# Changing an antibody Fv against a DUF4258 protein

The target is a DUF4258 domain-containing protein from unclassified Methylobacterium.

Target sequence: MRITDGTHALDNLADRALERVWIERTVTEPEVAEPDPKHPERIRAYRSVPERDGRILRVVSVPTEGGVHIITAFLDRSRRRPREVAV

Starting Fv, with heavy (HC) and light (LC) chains each numbered sequentially: VH: EVQLVESGGGLVKPGGSLRLSCAASGFTFGIHLMHWVRQAPGKGLEWVSSIRSYGNLIYYADSVKGRFTISRDNSGNSLFLQMNSLRVEDTAVYYCARHALSPDDSDPPGNFINWGQGTLVTVSS VL: QSVLTQTPSASGTPGQRVTISCSGSRSIMEESSVYWFQQFPGAAPQLLIYRDDKRPSGVPARFSGSKSDTSASLAISGLRSEDEAHYYCAAWDGSVNGWVFGGGTKVTVL

Predicted starting complex, target first:
């Protein structure tokens, strides 16, 4: 799968302290995927980020010939896994 | 040029089955979001189902869930609708529609949604 | 009952401006984009407006779309006899994961 980045996605990486590997993991192995209601041809993919206490990363992408093109990404503060007691 | 040609409509009794096909050309079929939309005679448009290959995402209208199955053959450039347990209220022209892809807001395609000509399904005793 | 509500009909004389409304909830209007389709008698629908206010190539500039917090509008300026058709609004409703269509507005040119 080839993954390319739009201008906003590159800005999101810098501005929001995101790692590209988190974005790539989210689009290749989403935990949840749904249409973007403003742009139904695009996909919202969601996956927890263990590196950020299980916060949910949302990535908006659009399919391409041979892969996906990343539009935006950010950590969704309203979608967090409950923290387990550390052992 | 984008073309969508539906087929497989006809007359069927209540409780029967039909399989609709939509032959697609002029675009990369396998990556596009596809829809079935129907229109009962003299009535408005009603969405039936949507499918995309990414994530195997399939959606149905509540009125057809459990009775209709959308599918696609990407190598054969074809969209299908298997209709089982047909009812009189399923009588309609069935349209296939293609949703274009736009990677950036600044460069949308000119032909954003394309429709086929439709195929008539009549459910009657 | 449609999530999107359209007036069933509208009319005007050639050269007039006709406006068609499509009412919906604040959430669908804020969270979704509105599309408009034109359908001539006996023909398939055709896309007229996408993403609230954008025209596909080949759609005349006398067609325009707009959206507020509870409704979307399609305006036809300089009405022509060839504009006599049914017009439908549509949006993807994320709360039910499906498209919704308005009931349609028949535009009659007098």
């Amino acid at each position: 799968m080839r993954i390319t980045d739009g201008t906003h996605a590159l800005d999101n990486l810098a501005d929001r302290a995101l790692e590209r590997v988190w974005i790539e993991r989210t689009v290749t192995e989403p935990e949840v995927a749904e249409p973007d209601p403003k742009h139904p041809e695009r996909i919202r993919a969601y996956r927890s980020v263990p590196e950020r206490d299980g916060r949910i990363l949302r990535v908006v992408s659009v399919p391409t010939e041979g892969g996906v093109h990343i539009i935006t990404a950010f950590l969704d503060r309203s979608r967090r896994r409950p923290r387990e007691v550390a052992v | 040029e984008v073309q969508l040609v539906e087929s497989g409509g006809g007359l069927v009794k209540p409780g029967g089955s039909l399989r609709l096909s939509c032959a697609a050309s002029g675009f990369t079929f396998g990556i596009h979001l596809m829809h079935w939309v129907r229109q009962a005679p003299g009535k408005g448009l009603e969405w039936v189902s949507s499918i995309r290959s990414y994530g195997n995402l399939i959606y149905y209208a509540d009125s057809v869930k459990g009775r209709f199955t959308i599918s696609r053959d990407n190598s054969g450039n074809s969209l299908f609708l298997q209709m089982n347990s047909l009812r009189v209220e399923d009588t309609a022209v069935y349209y296939c529609a293609r949703h274009a892809l736009s990677p950036d807001d600044s460069d949308p395609p000119g032909n954003f949604i394309n429709w086929g000509q439709g195929t008539l399904v009549t459910v009657s005793s | 009952q449609s999530v999107l509500t359209q007036t069933p009909s509208a009319s005007g004389t050639p050269g007039q401006r006709v406006t068609i409304s499509c009412s919906g909830s604040r959430s669908i209007m804020e969270e979704s984009s509105v599309y408009w389709f034109q359908q001539f008698p006996g023909a398939a629908p055709q896309l007229l407006i996408y993403r609230d206010d954008k025209r596909p190539s080949g759609v005349p500039a006398r067609f325009s779309g707009s959206k507020s917090d509870t409704s979307a509008s399609l305006a036809i300026s300089g009405l022509r006899s060839e504009d006599e058709a049914h017009y439908y609004c549509a949006a993807w409703d994320g709360s039910v994961n499906g498209w919704v269509f308005g009931g349609g507005t028949k535009v009659t040119v007098l």

Every structure and binding outcome here comes from computation, not experiment.

## HC S102E + LC R51L

The backbone of HC S102, in CDR-H3, hydrogen-bonds to target R42. LC R51, in CDR-L2, hydrogen-bonds to target H39 and forms a salt bridge with E41, but lies near the like-charged R42. If these changes were the only difference from the starting design, our first reference, would binding remain the same?

Result: No, it is predicted to decrease. The variant cannot be placed reliably on the target. Losing the salt bridge or adding an acid near target E41 may be responsible. The reference stays.

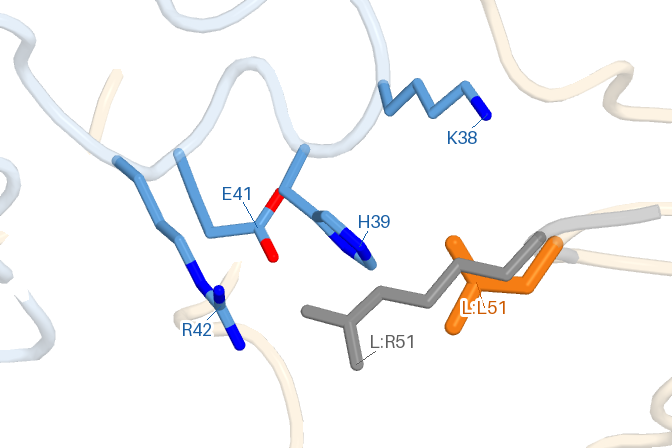
LC R51L near target K38, H39, E41 and R42, with the old side chain gray, the new one orange and target residues blue. Each close-up shows one of several predicted models, with close polar atoms joined by dashes; the text counts only contacts that most of the models share.

## HC T28I

HC T28, in CDR-H1, rests against target E65 and hydrogen-bonds to it. How does isoleucine look for binding?

Result: Unremarkable, with predicted binding about unchanged. Isoleucine still touches target E65 without the hydrogen bond, while HC I31 loses contact with that residue. The bond probably contributes little, and the change is not kept.

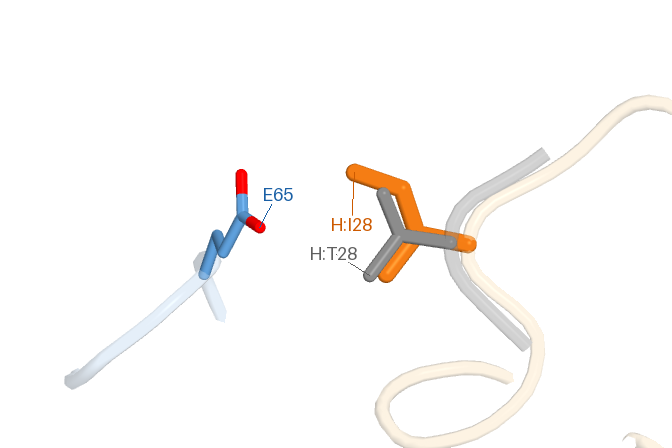
HC T28I beside target E65.

## LC S33L + LC W99Y

LC S33, in CDR-L1, touches target K38 and hydrogen-bonds to its backbone. LC W99, in CDR-L3, lies against target P40. Up, down, or flat: binding after both changes?

Result: Down, in the prediction. No dependable bound structure emerges. Leucine cannot make serine's side-chain hydrogen bond, and tyrosine offers a smaller ring system, so either could contribute. Both are dropped.

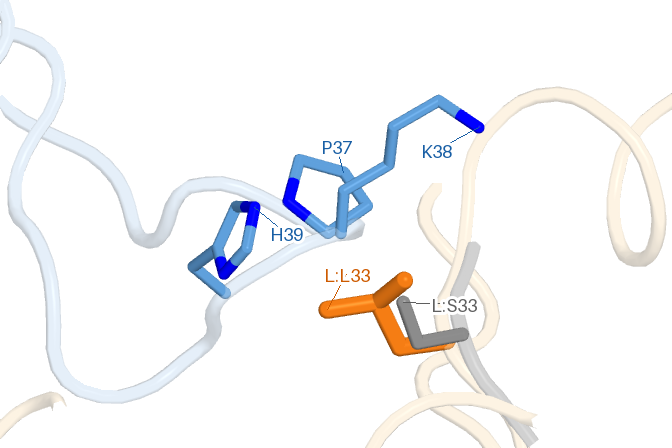
LC S33L near target P37, K38 and H39, with the variant overlaid on the reference's pose.

## HC Y54L + HC G55L

In CDR-H2, HC Y54 hydrogen-bonds to the backbone of target V27 and touches I43 and V68. HC G55 has no consistent target contact. True or false: compared with the reference, two leucines here change binding very little.

Result: False; predicted binding improves. HC L54 meets target I43 and P63, and HC L55 meets target P30 and I43. Covering this nonpolar patch plausibly outweighs the lost hydrogen bond, though neither change can be credited alone. This variant becomes the reference.

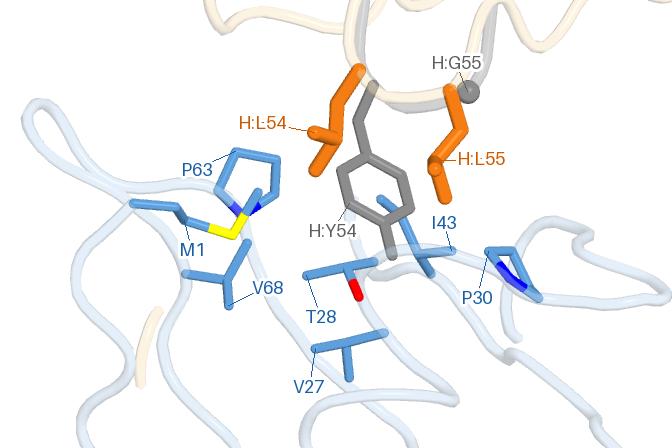
HC Y54L + HC G55L among target M1, V27, T28, P30, I43, P63 and V68.

## HC R52M

HC R52, also in CDR-H2, hydrogen-bonds to the backbone of target P40 and E41 and leans on I43. Suppose methionine were present. Would this Fv become a poorer binder?

Result: No, it is predicted to be a better one. Methionine lies against target E41 and I43. HC L33 gains contact with target P40 and E41, and HC L57 with target E34, although HC L55 leaves target P30 and LC S33 loses a backbone bond to target P37. A flexible, uncharged side chain may fit beside the new leucines without the cost of stripping water from arginine. The change joins the reference.

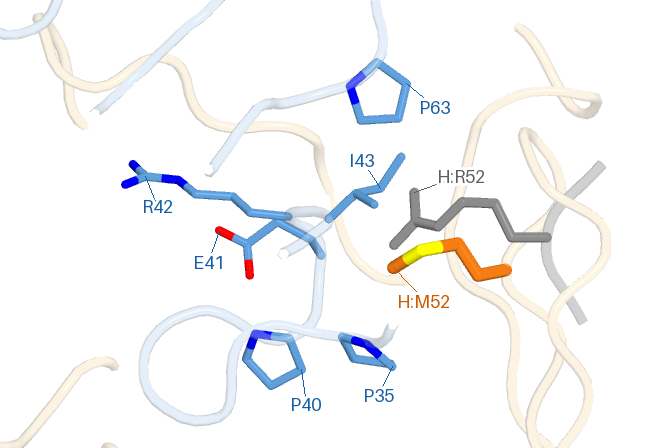
HC R52M with target P35, P40, E41, R42, I43 and P63.

## LC W92M

LC W92, in CDR-L3, sits against target P35, P37 and P40. If methionine here were the only difference from the reference, would binding remain the same?

Result: Yes, it is expected to stay about the same. Methionine reaches the same prolines, suggesting that they need nonpolar bulk more than an aromatic ring. Elsewhere, contacts form with target P30, P35 and P37 as others with E41 disappear. Tryptophan stays.

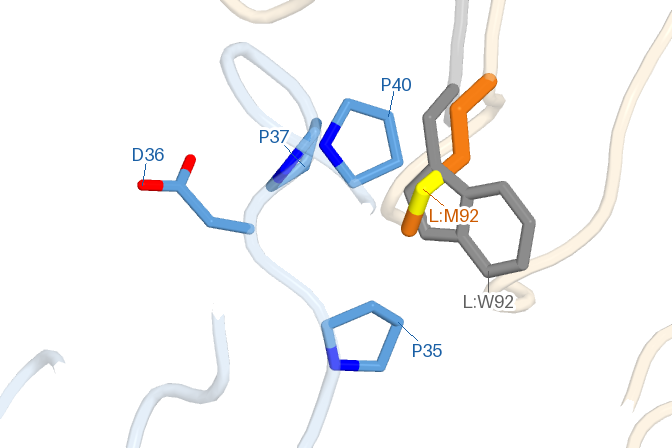
LC W92M beside target P35, D36, P37 and P40.

## HC L33D

HC L33, in CDR-H1, contacts target P40 and E41. How does aspartate look for binding?

Result: Poor; predicted binding deteriorates. Aspartate only grazes those residues, and HC M52 loses target E41 and I43 as the CDR-H2 contacts rearrange. A short acid probably covers proline poorly and is repelled by the glutamate. The reference keeps leucine.

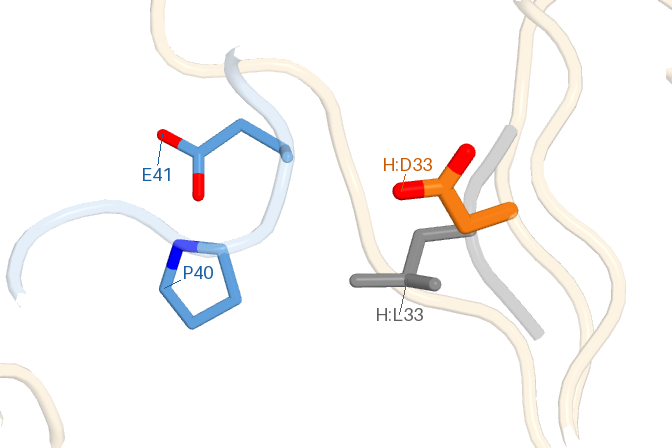
HC L33D next to target P40 and E41.

## HC I31Y + HC L33R

In CDR-H1, HC I31 touches target P63, T64 and E65, while HC L33 touches target P40 and E41. Up, down, or flat: binding after these changes?

Result: Down, by a large predicted margin. The bound arrangement is too uncertain for contacts to explain why. Arginine might seem a natural partner for target E41, but either larger side chain could crowd the interface. Neither is kept.

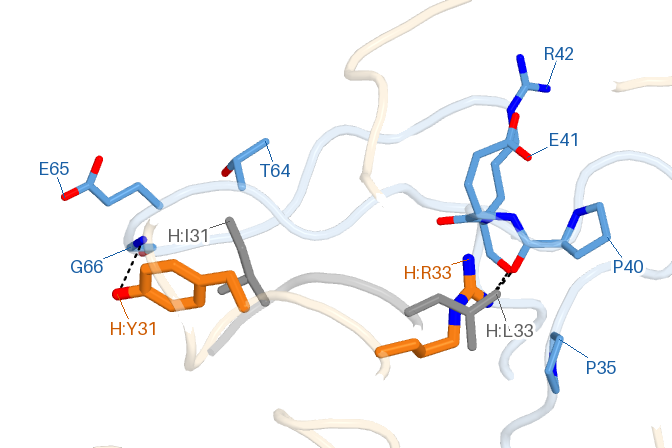
HC I31Y + HC L33R with target P35, P40, E41, R42, T64, E65 and G66.

## HC N56S

HC N56, in CDR-H2, makes no lasting contact with the target. True or false: serine here changes binding very little.

Result: True, as modelled. Serine finds no regular partner either, which probably explains the tolerance, although HC L55 regains target P30. The reference is unchanged.

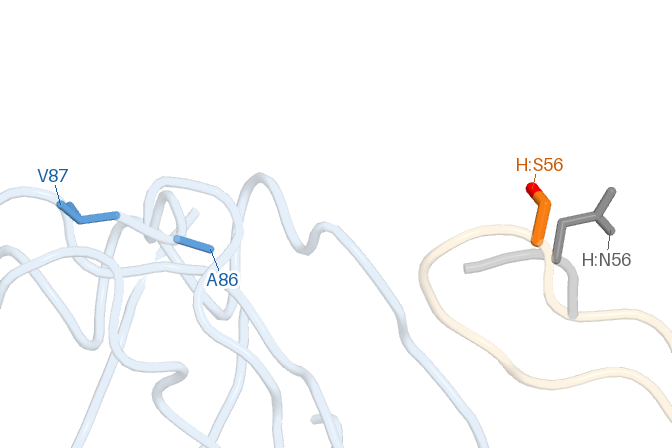
HC N56S with target A86 and V87.

## HC H99Q + HC P103Y

In CDR-H3, HC H99 rests against target E41, and HC P103 only skims target R42, V62, H69 and I71. Suppose both changes were present. Would the Fv bind more poorly?

Result: No, it is predicted to bind better. HC Q99 keeps the contact with target E41 and adds a hydrogen bond to it. HC Y103 lies against target V62, T64 and H69 and hydrogen-bonds to the P63 backbone. The amide seems to suit the acid, and the ring to cover an underused surface, but their shares are unknown. Both enter the reference.

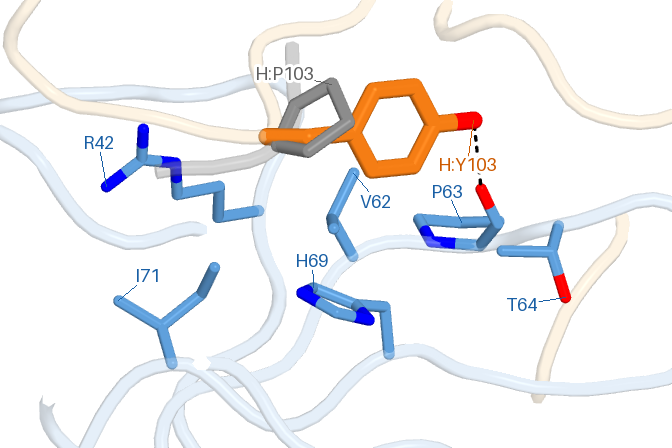
HC P103Y among target R42, V62, P63, T64, H69 and I71.

## HC A100G

HC A100, in CDR-H3, makes only glancing contact with target E41. If glycine here were the only difference, would binding remain the same?

Result: Yes, computed binding is about the same. Glycine is similarly peripheral, so the methyl group appears dispensable. HC M52 gains target P63, while LC N97 loses a hydrogen bond to target E34. Alanine stays.

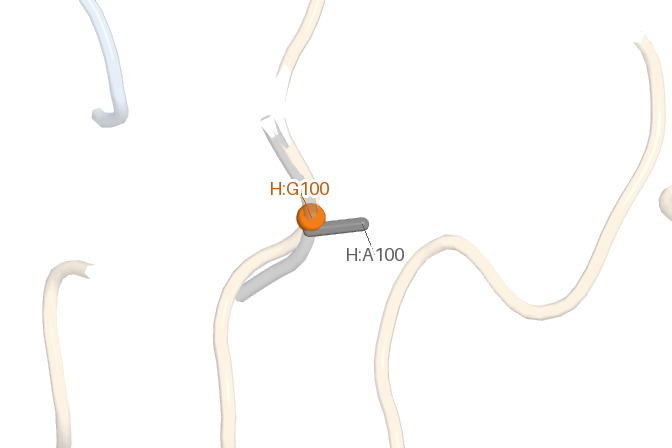
HC A100G, with no target residue close enough to draw.

## HC D104S

HC D104, in CDR-H3, just brushes target R42. How does serine look for binding?

Result: Unremarkable, with little predicted difference. Serine brushes the same residue, and HC F112 loses contact with target E41. The charge may be unnecessary because HC D105 supplies the salt bridge to target R42. The change is not carried forward.

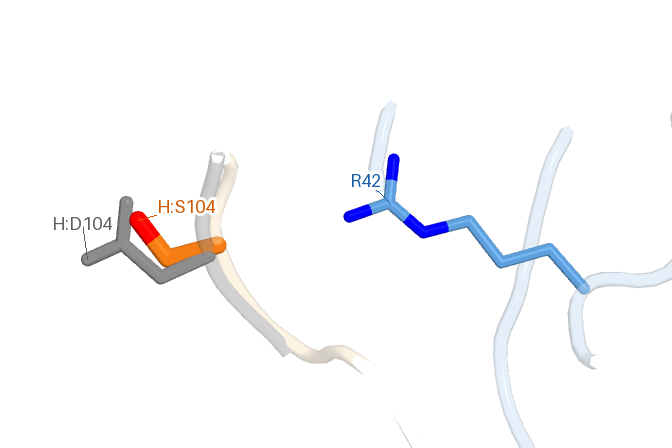
HC D104S near target R42.

## HC Q99S

HC Q99, in CDR-H3, touches and hydrogen-bonds to target E41. Up, down, or flat: binding with serine?

Result: Down, as computed. Serine hardly reaches target E41. HC N111 picks up a hydrogen bond to that glutamate, but HC F112 loses touch with it, HC L33 leaves target P40, and the HC D105 salt bridge to target R42 breaks. Polarity without reach seems insufficient. Glutamine stays.

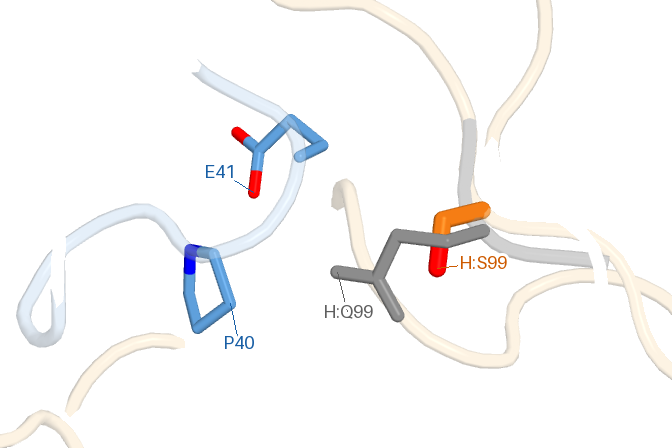
HC Q99S beside target P40 and E41.

## HC D104S + HC F112Q

In CDR-H3, HC D104 lies at the fringe of target R42, and HC F112 rests on target E41. True or false: this pair changes binding very little.

Result: True, according to the prediction. HC Q112 has no stable target contact, and HC S102 trades its hydrogen bond to target E41 for simple contact. Since HC D104S alone is also neutral, the phenylalanine probably adds little. The reference stands.

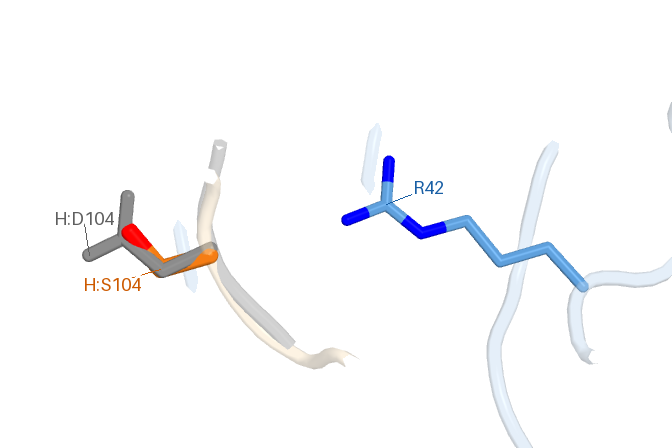
HC D104S, one change of this pair, with target R42.

## HC M52L + HC L55E

In CDR-H2, HC M52 contacts target E41 and I43, and HC L55 covers target P30 and I43. Suppose both changes were present. Would this Fv become a poorer binder?

Result: Yes, it is predicted to be poorer. HC L52 retains only target I43, and HC E55 makes scant contact with target V27, P30, A33 and I43. LC S33 also loses its backbone bond to target P37. A charge on a nonpolar patch is a plausible cause, as is leucine's shorter reach. Neither change is kept.

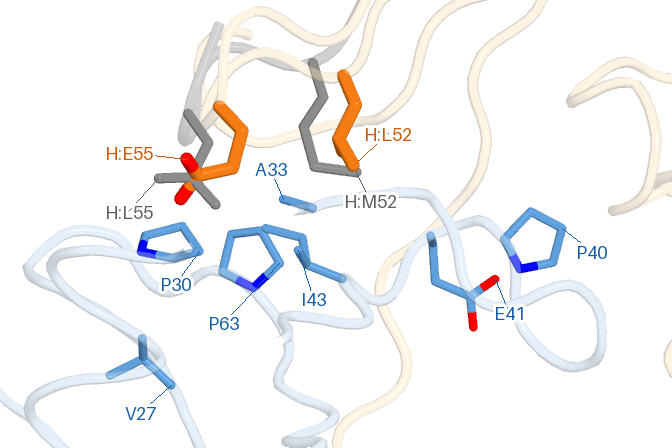
HC M52L + HC L55E with target V27, P30, A33, P40, E41, I43 and P63.

## The resulting design

The best design overall carries HC R52M + HC Y54L + HC G55L + HC H99Q + HC P103Y. It is predicted to bind far better than the start, with moderate confidence in the modelled interface.

Final sequence: VH: EVQLVESGGGLVKPGGSLRLSCAASGFTFGIHLMHWVRQAPGKGLEWVSSIMSLLNLIYYADSVKGRFTISRDNSGNSLFLQMNSLRVEDTAVYYCARQALSYDDSDPPGNFINWGQGTLVTVSS VL: QSVLTQTPSASGTPGQRVTISCSGSRSIMEESSVYWFQQFPGAAPQLLIYRDDKRPSGVPARFSGSKSDTSASLAISGLRSEDEAHYYCAAWDGSVNGWVFGGGTKVTVL

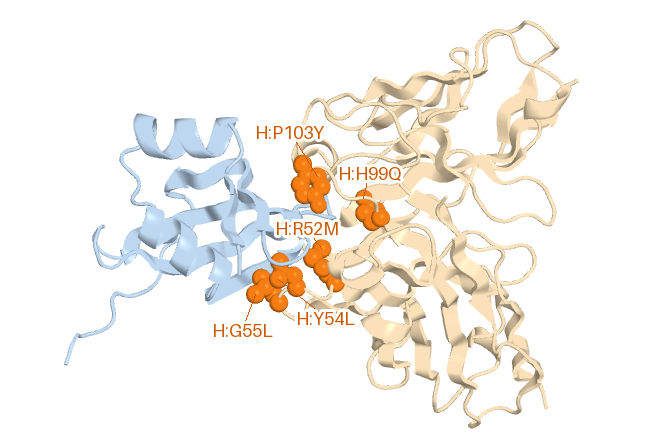
The whole complex, with the target pale blue, the binder pale orange and side chains that differ from the start as orange spheres.

## What this target wants from a binder

The predictions favor nonpolar CDR-H2 side chains around target I43: methionine at HC 52 and the leucine pair at HC 54 and 55, even at the cost of hydrogen bonds. In CDR-H3, they favor glutamine at HC 99, long enough to bond to target E41, together with tyrosine at HC 103 against target V62, T64 and H69. Target P35, P37 and P40 suit nonpolar cover, provided by HC L33 and by tryptophan or methionine at LC 92.

HC 28, 56, 100, 104 and 112 tolerate the changes tried, without predicted gain. The predictions argue against aspartate at HC 33 and serine at HC 99. They also disfavor HC S102E + LC R51L, LC S33L + LC W99Y, HC M52L + HC L55E and especially HC I31Y + HC L33R. Blame within those pairs is unresolved, so the cautious course is to preserve the polar contacts along target K38 to R42 and avoid adding charge over the prolines and I43.